Scientist: What surface does this 93-residue minibinder cover? Its target is a mycothiol-dependent maleylpyruvate isomerase metal-binding domain-containing protein from Actinomycetes.

Target: MTQTFVDAAGLAQIDRDRSAVIAEAEGRAALQVLEKLGDDDWERPTDCVEWDVRTLVSHLVAQCEDNISLRTMLRREIAGRRRHRSKGPIDAHMAAQVEDHTGASGPGLVAEFAELWPRAVQARRSRPGLMRRANLDIGMPSAPRVSVGHLLDTIYNRDLWMHRIDLARATGQTITIGDHDGQIVERAIRDLA

Starting binder: MKAAFKALIEKYNKNSPYKKKMVRKIFLFLARFMLNSMKESKERGDDDDDDDREEAKEFIKQMKRFLKRYFPDDGNFYQIALDILEVIEEMLR

Structure prediction before any mutation:
Amino acid sequence: MTQTFVDAAGLAQIDRDRSAVIAEAEGRAALQVLEKLGDDDWERPTDCVEWDVRTLVSHLVAQCEDNISLRTMLRREIAGRRRHRSKGPIDAHMAAQVEDHTGASGPGLVAEFAELWPRAVQARRSRPGLMRRANLDIGMPSAPRVSVGHLLDTIYNRDLWMHRIDLARATGQTITIGDHDGQIVERAIRDLA
Amino acid sequence: MKAAFKALIEKYNKNSPYKKKMVRKIFLFLARFMLNSMKESKERGDDDDDDDREEAKEFIKQMKRFLKRYFPDDGNFYQIALDILEVIEEMLR
């Protein structure tokens, strides 16, 4: 009986498709928050202590660009290692992301996010299964190695969700919760194990 | 809902600064979700079991102790989470 192989392959496809649905819902929720940002909001500090609202939104746009273009992602990884040696690898990469958007207007960043997020979701969903099975060492002492598939399907959705909360808190917006929030939280709790 | 909070507390690893940020946001989500669920139950007029109410009251005290022990210096997070829990506690009265 070879049920295990067929079941495993089927479960992986469902996770990928289901994760894209969750990502689309989170992107819509994030865009609702972004569209409410007024002129007075862009320089407000966030719980990301190095970043004001404009900088945080710059990171969101840049993350979409990294998902869409592996060449862009690699360029920023190299630039971060060269220009931000004193930071850890993740922080160095994010510094390169934010630098690419220096001087961007707030409304311009929102328009870019609205255009790029669906493309980023599709790019993540479209990555080949062989690539998705590869493991990454994300450099965190308490975290196990992470598969590319887990990063694409779970971690990126959670990161946008966490930053939507950061933005809403920084600007006094009410956070609306839905079924997709619970799905993100369930996966996050599993990762804490 | 209580099972999710218990899992969060049991899996919390204070030696992981990255997971600390994640735990804060998960805690806020769970607290807000619990509050919304209680508001919906109240609007429907659902019956409350006295034993369930006392168990929930004790669990909210556990959540407040968790916040105080592990996040006392996280000012805005601490106060927002505490405020939500206190509203939930008042609704259980």
């Amino acid at each position: 009986m070879t049920q295990t192989f067929v079941d495993a392959a089927g479960l992986a496809q469902i996770d990928r498709d289901r994760s894209a649905v969750i990502a689309e819902a989170e992107g819509r929720a994030a865009l609702q928050v972004l569209e409410k940002l007024g002129d007075d909001d862009w320089e407000r500090p966030t719980d990301c202590v190095e970043w004001d609202v404009r900088t945080l939104v710059s990171h969101l746009v840049a993350q979409c660009e990294d998902n869409i273009s592996l060449r862009t992602m690699l360029r920023r990884e190299i630039a971060g290692r060269r220009r931000h040696r004193s930071k850890g690898p993740i922080d160095a990469h994010m510094a390169a992301q934010v630098e690419d958007h220096t001087g961007a207007s707030g409304p311009g960043l929102v328009a870019e996010f609205a255009e790029l997020w669906p493309r980023a979701v599709q790019a993540r969903r479209s990555r080949p299964g062989l690539m998705r099975r590869a493991n990454l060492d994300i450099g965190m002492p308490s975290a196990p190695r992470v598969s590319v598939g887990h990063l694409l399907d779970t971690i990126y959705n959670r990161d946008l969700w966490m930053h939507r909360i950061d933005l809403a808190r920084a600007t006094g917006q009410t956070i609306t919760i839905g079924d997709h929030d619970g799905q993100i939280v369930e996966r996050a709790i599993r990762d804490l194990a | 809902m209580k099972a999710a909070f218990k899992a969060l507390i049991e899996k919390y690893n204070k030696n992981s600064p990255y997971k600390k940020k994640m735990v804060r946001k998960i805690f806020l989500f769970l607290a807000r979700f619990m509050l919304n669920s209680m508001k919906e139950s109240k609007e429907r007029g659902d019956d409350d079991d006295d034993d369930d109410r006392e168990e929930a009251k004790e669990f909210i005290k556990q959540m407040k102790r968790f916040l105080k022990r592990y996040f006392p210096d996280d000012g805005n997070f601490y106060q927002i989470a505490l405020d939500i829990l206190e509203v939930i506690e008042e609704m259980l009265r």

Colleague: It covers a largely hydrophobic patch formed by the target's Trp161, Met162, Ile165, Val185, Ile189 and Leu192, all on helices. Target loops add Met140 and Ile177, and the charged Asp166 and Arg169 lie alongside. The binder meets this surface mainly with its second helix. All structures and binding outcomes here come from computation, not measurement.

Scientist: What happens when the binder takes tyrosine 18 to arginine and isoleucine 80 to aspartate?

Colleague: The mutant is predicted to bind more tightly and becomes the baseline. In helix 4, Ile80 only grazes the target's Arg169, whereas Asp80 forms a salt bridge with it. In helix 2, Arg18 gives up the tyrosine's contact with target Met140 and just brushes Ile90. The charge pair is the likelier benefit, though neither mutation is tested alone.

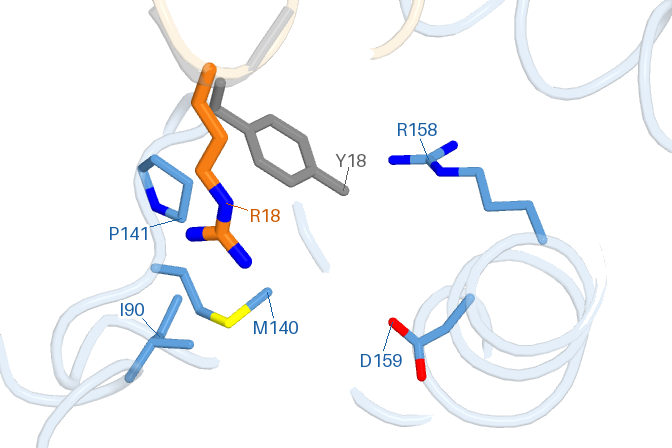
Tyrosine 18 to arginine near target Ile90 and Met140, with the old side chain gray, the new one orange and target residues blue. In every panel, a dashed line is a polar contact in that particular model; only those that persist from model to model count as bonds in the text.

Scientist: And leucine 8 to valine, in helix 1?

Colleague: Computed binding is about the same, so Leu8 stays. Leucine lightly touches the target's Ile189 and Leu192, while valine rests against Ile189. Either hydrophobic side chain seems acceptable.

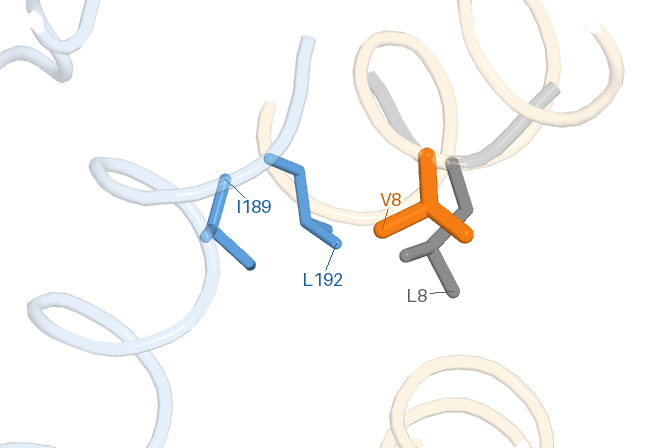
Leucine 8 to valine beside target Ile189 and Leu192.

Scientist: How about lysine 14 to alanine with leucine 28 to histidine?

Colleague: Computed binding goes down sharply, and both are discarded. Lys14 in helix 1 hardly reaches target Ala193, and Leu28 in helix 2 skims target Arg169. The mutant cannot be placed reliably on the target, and such faint contacts don't explain why.

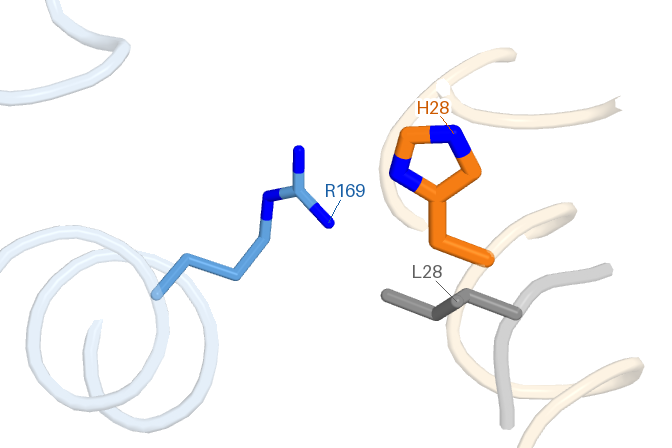
Leucine 28 to histidine near target Arg169.

Scientist: What about asparagine 15 to phenylalanine and lysine 19 to glutamate?

Colleague: This pair is predicted to bind more tightly, and both join the baseline. In the loop before helix 2, Phe15 loses the asparagine's hydrogen bond to the backbone of target Ala193 but lays a nonpolar ring against Leu192. In helix 2, Lys19 hydrogen-bonds to the backbone of target Asp191. Glu19 instead lies against the target's Met140, Pro141 and Leu192 and hydrogen-bonds to the backbone and side chain of Ser142, both suitable donors for a carboxylate.

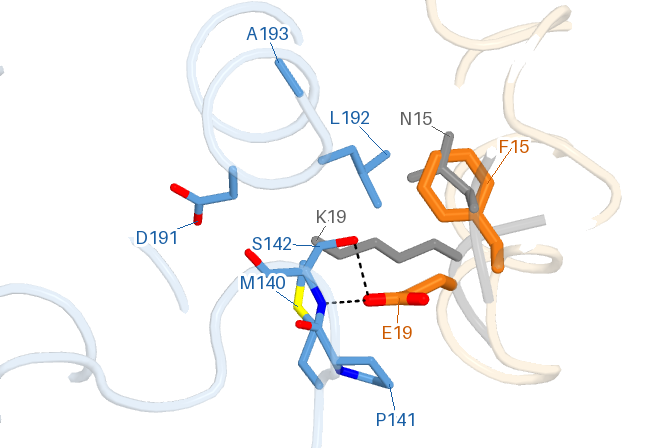
Asparagine 15 to phenylalanine and lysine 19 to glutamate, with target Met140, Pro141, Ser142 and Leu192.

Scientist: What if only phenylalanine 15 goes back to asparagine?

Colleague: Computed binding goes down, so Phe15 stays. The ring's contact with target Leu192 disappears, and asparagine finds no lasting partner. This isolates a contribution from Phe15 when Glu19 is present, probably through covering hydrophobic surface.

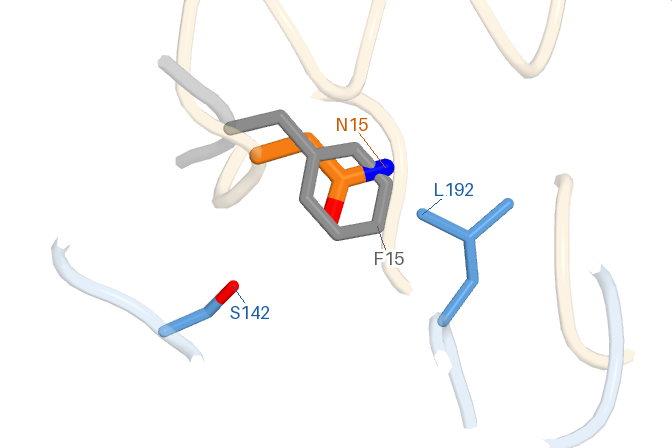
Phenylalanine 15 to asparagine near target Ser142 and Leu192.

Scientist: In helix 2, what do valine 23 to alanine and lysine 25 to serine do?

Colleague: That mutant is predicted to bind more weakly and is set aside. Position 23 only brushes target Leu192 either way. Lys25, however, stretches across the target's Trp161, Met162 and Ile165 and ends in a salt bridge with Asp166. Serine keeps only Trp161, so lost reach and charge plausibly explain the decline.

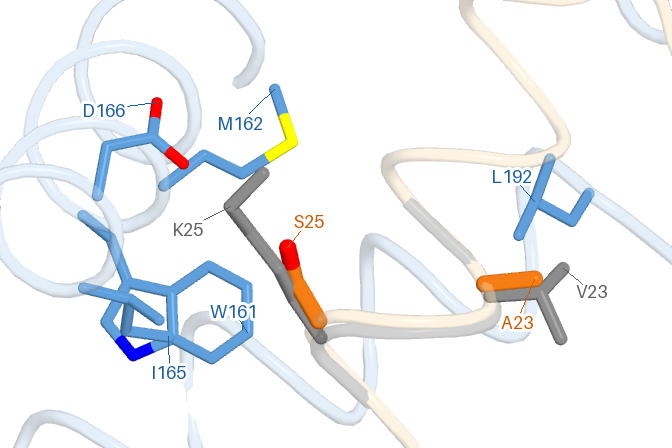
Valine 23 to alanine and lysine 25 to serine, with target Trp161, Met162, Ile165, Asp166 and Leu192.

Scientist: And phenylalanine 15 to lysine with glutamate 19 to aspartate?

Colleague: Computed binding goes down, leaving the baseline as it is. Lys15 replaces nonpolar contact with target Leu192 by a hydrogen bond to its backbone. Asp19 still meets Leu192 but loses the target loop from Met140 to Ser142. Despite sharing glutamate's charge, it may be too short, though either mutation could carry the cost.

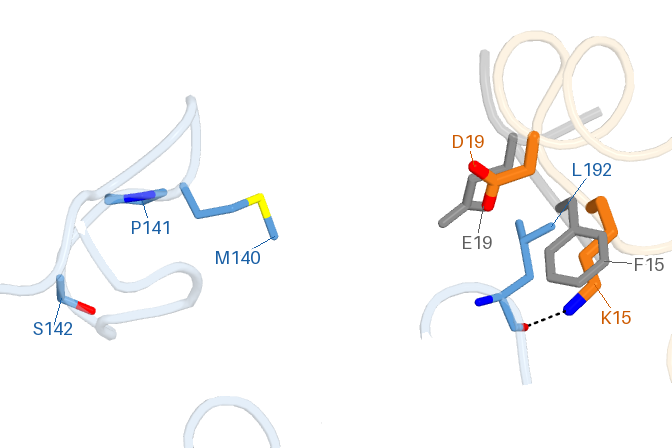
Phenylalanine 15 to lysine and glutamate 19 to aspartate, with target Met140, Pro141, Ser142 and Leu192.

Scientist: What comes of methionine 22 to phenylalanine and leucine 28 to aspartate?

Colleague: The mutant is predicted to bind far more weakly, with no trustworthy bound arrangement, and is dropped. The flexible Met22 fits among the target's Met140, Arg158, Met162, Ala188 and Leu192, where a rigid ring might clash. Yet Leu28, despite scarcely touching target Arg169, turns polar in both this mutant and the histidine one, so it could matter too.

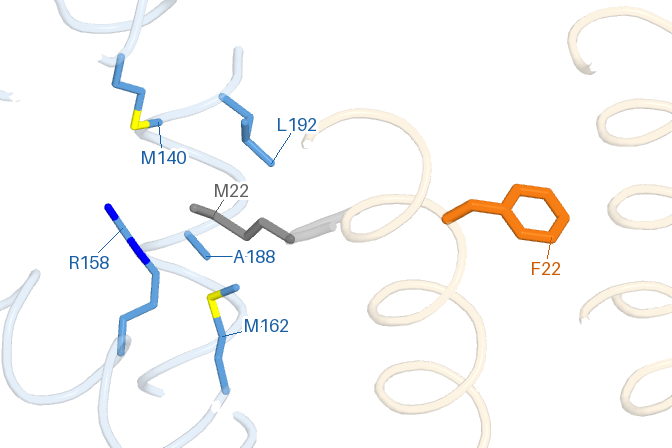
Methionine 22 to phenylalanine, overlaid on the baseline's pose among target Met140, Arg158, Met162, Ala188 and Leu192.

Scientist: How about arginine 18 to tryptophan with phenylalanine 33 to asparagine?

Colleague: Computed binding hardly moves, and neither is kept. In the current baseline, Arg18 touches target Ile90 and forms a salt bridge with Asp91. Tryptophan trades that bridge for contact with Met140. Farther along helix 2, Asn33 meets target Ile177 as the phenylalanine does. Both positions may be tolerant, or the effects may cancel.

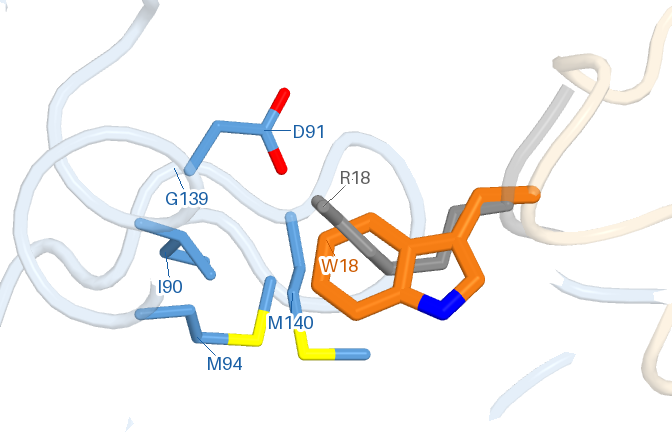
Arginine 18 to tryptophan near target Ile90, Asp91 and Met140.

Scientist: And glutamate 19 to methionine with phenylalanine 29 to asparagine?

Colleague: Computed binding goes down, so the baseline stands. Met19 keeps target Leu192 but loses the loop, including the hydrogen bonds to Ser142. Phe29 nestles among the target's Trp161, Ile177, Asp181, Gly182 and Val185, while the smaller, polar asparagine touches Trp161 and Ile165. The binder also shifts, perhaps because helix 2 is loosened at both sites.

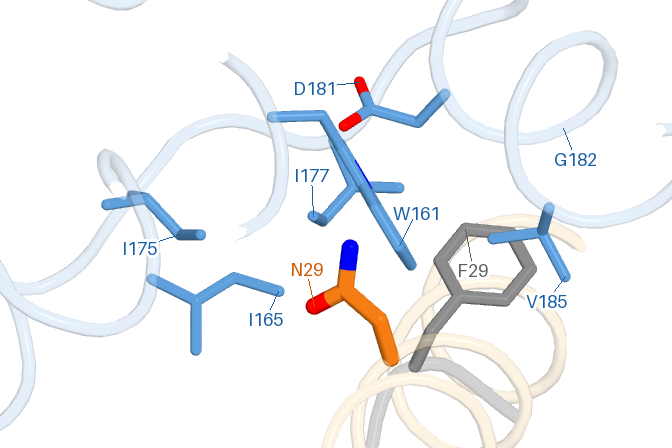
Phenylalanine 29 to asparagine among target Trp161, Ile165, Ile177 and Val185.

Scientist: What about arginine 32 to leucine and phenylalanine 77 to methionine?

Colleague: This mutant is predicted to bind much more weakly, and neither mutation carries forward. In helix 2, Leu32 keeps the arginine's contact with target Ile177 and adds Ile175. In helix 4, Met77 lies against target Arg169, as Phe77 does. An aromatic ring may suit that arginine better, and the binder's Met1 and Met22 lose some contact, but the size of the drop is not well explained.

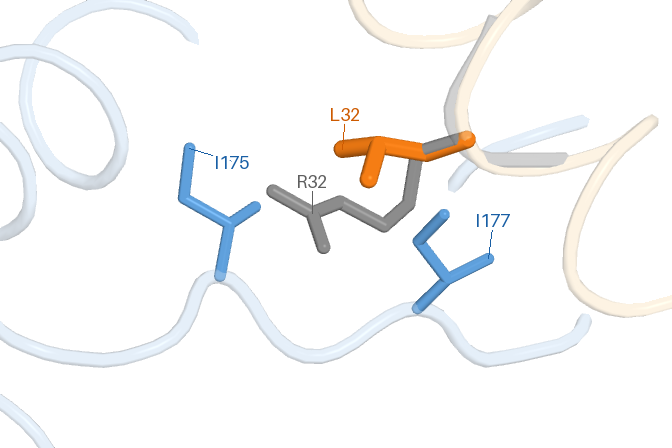
Arginine 32 to leucine beside target Ile175 and Ile177.

Scientist: What does phenylalanine 29 to arginine do by itself?

Colleague: Computed binding goes down steeply, and Phe29 stays. No dependable complex emerges. The likely reason is that a charged side chain suits the ring's largely nonpolar site, between target Trp161, Ile177 and Val185, poorly. That also fits the earlier result with polar asparagine.

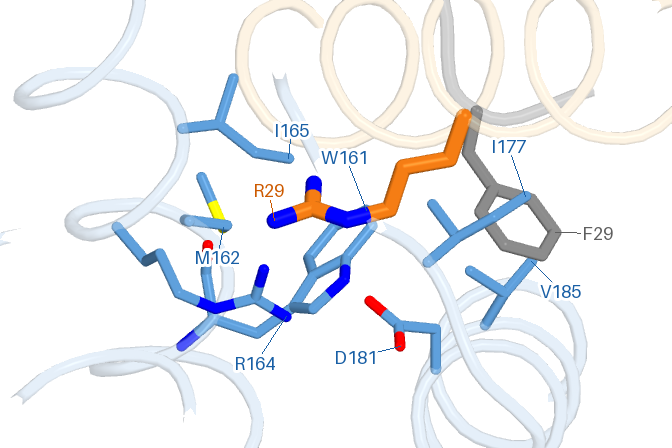
Phenylalanine 29 to arginine, overlaid on the baseline's pose near target Trp161, Ile177 and Val185.

Scientist: And tyrosine 12 to glutamine, in helix 1?

Colleague: It is predicted to bind more weakly, so Tyr12 remains. Neither side chain consistently touches the target. Elsewhere, the binder's Met1 and Leu8 lose target Ile189, and its Ser16 loses target Pro141. Tyrosine may therefore help position this part of the binder.

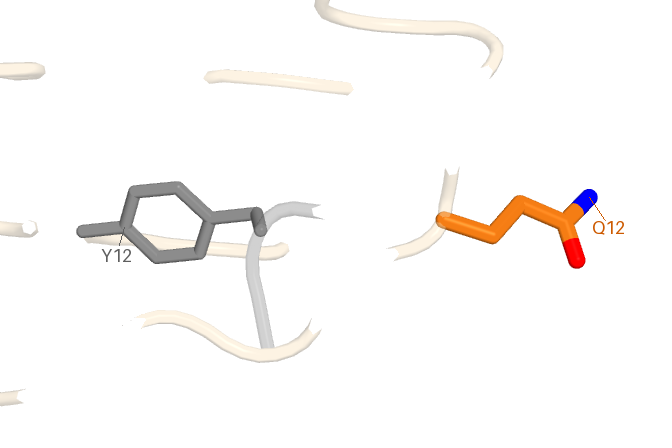
Tyrosine 12 to glutamine, with the old binder overlaid on the new pose.

Scientist: How does asparagine 76 to serine fare?

Colleague: Computed binding goes up, and Ser76 enters the baseline. From helix 4, asparagine merely grazes target Arg169, whereas serine hydrogen-bonds to it. The smaller side chain seems to allow better geometry beside that arginine.

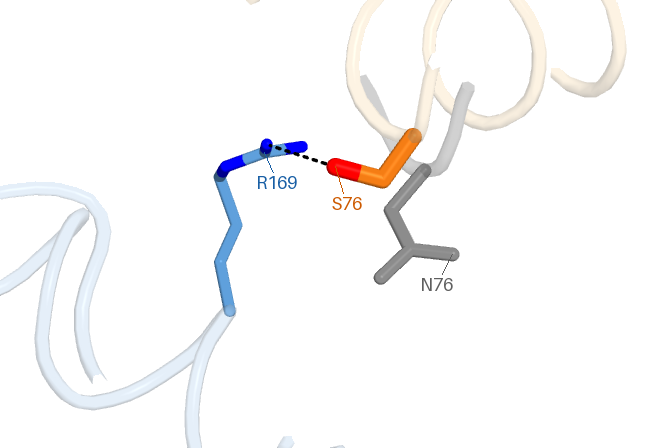
Asparagine 76 to serine beside target Arg169.

Scientist: What about lysine 21 to tyrosine, in helix 2?

Colleague: The mutant is predicted to bind more tightly and becomes the baseline. Lys21 makes only glancing contact with the target's Asp47 and Met162. Tyrosine rests on target Met162 and Asp166 and hydrogen-bonds to His163 and Asp166, so a ring with a polar tip appears to suit this mixed surface. The binder's Lys25 also gains a salt bridge with target Asp47.

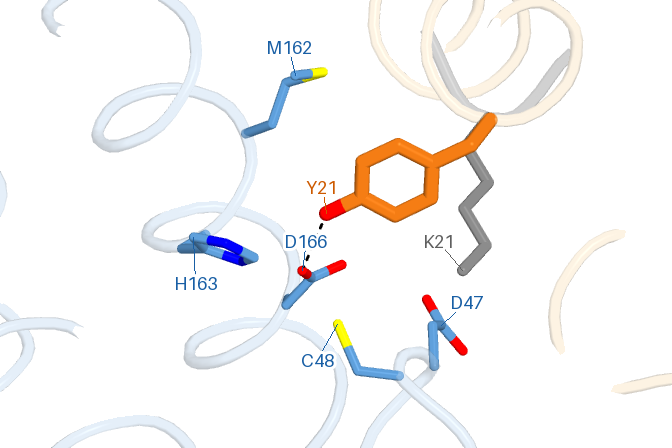
Lysine 21 to tyrosine among target Asp47, Met162, His163 and Asp166.

Scientist: And arginine 32 to leucine with glutamine 62 to glutamate?

Colleague: Computed binding is essentially unchanged, and the baseline holds. Leu32 again adds target Ile175 to Ile177, while the binder's Phe33 loses Ile177. Position 62, in helix 3, has no stable target partner either way. This points toward the Phe77 mutation as the cause of the earlier large drop, though the backgrounds differ.

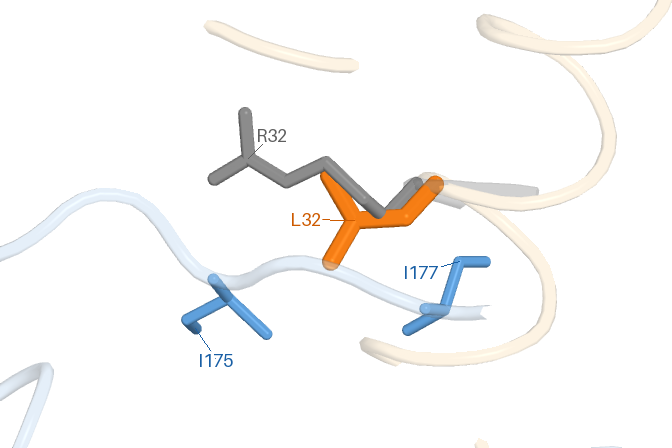
Arginine 32 to leucine with target Ile175 and Ile177.

Scientist: Which design comes out best overall?

Colleague: The one carrying Phe15, Arg18, Glu19, Tyr21, Ser76 and Asp80. It is predicted to bind far more tightly than the start, with a confidently modelled interface.

Final binder: MKAAFKALIEKYNKFSPREKYMVRKIFLFLARFMLNSMKESKERGDDDDDDDREEAKEFIKQMKRFLKRYFPDDGSFYQDALDILEVIEEMLR

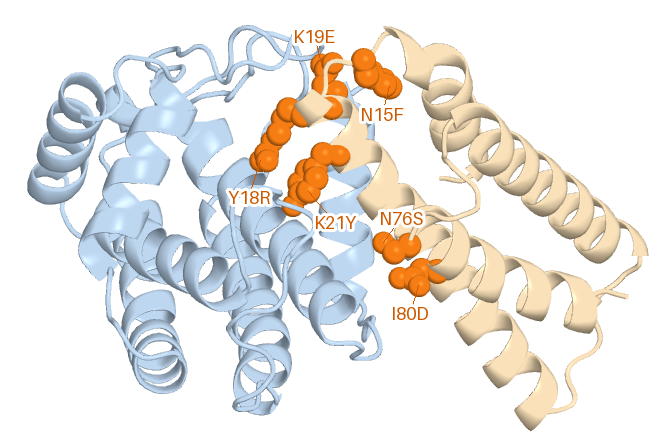
The final complex, with the target pale blue, the binder pale orange and side chains that differ from the start as orange spheres.

Scientist: So what does this target want from a binder?

Colleague: The predictions favor a helix that fills the hydrophobic patch with flexible Met22, aliphatic Ile26 and aromatic Phe29, helped by Phe15 on the target's Leu192. Around that core, they favor polar groups that reach their partners: binder Glu19 to target Ser142, Tyr21 to target His163 and Asp166, and Lys25 to target Asp47 and Asp166. In helix 4, they favor meeting target Arg169 with the small hydroxyl of Ser76, the charge of Asp80 and probably the ring of Phe77.

They argue against arginine at binder position 29, asparagine at 15 and glutamine at 12. Less certainly, because those mutations come in pairs, they disfavor shortening 19 or 25, placing a ring at 22, or making 28 polar.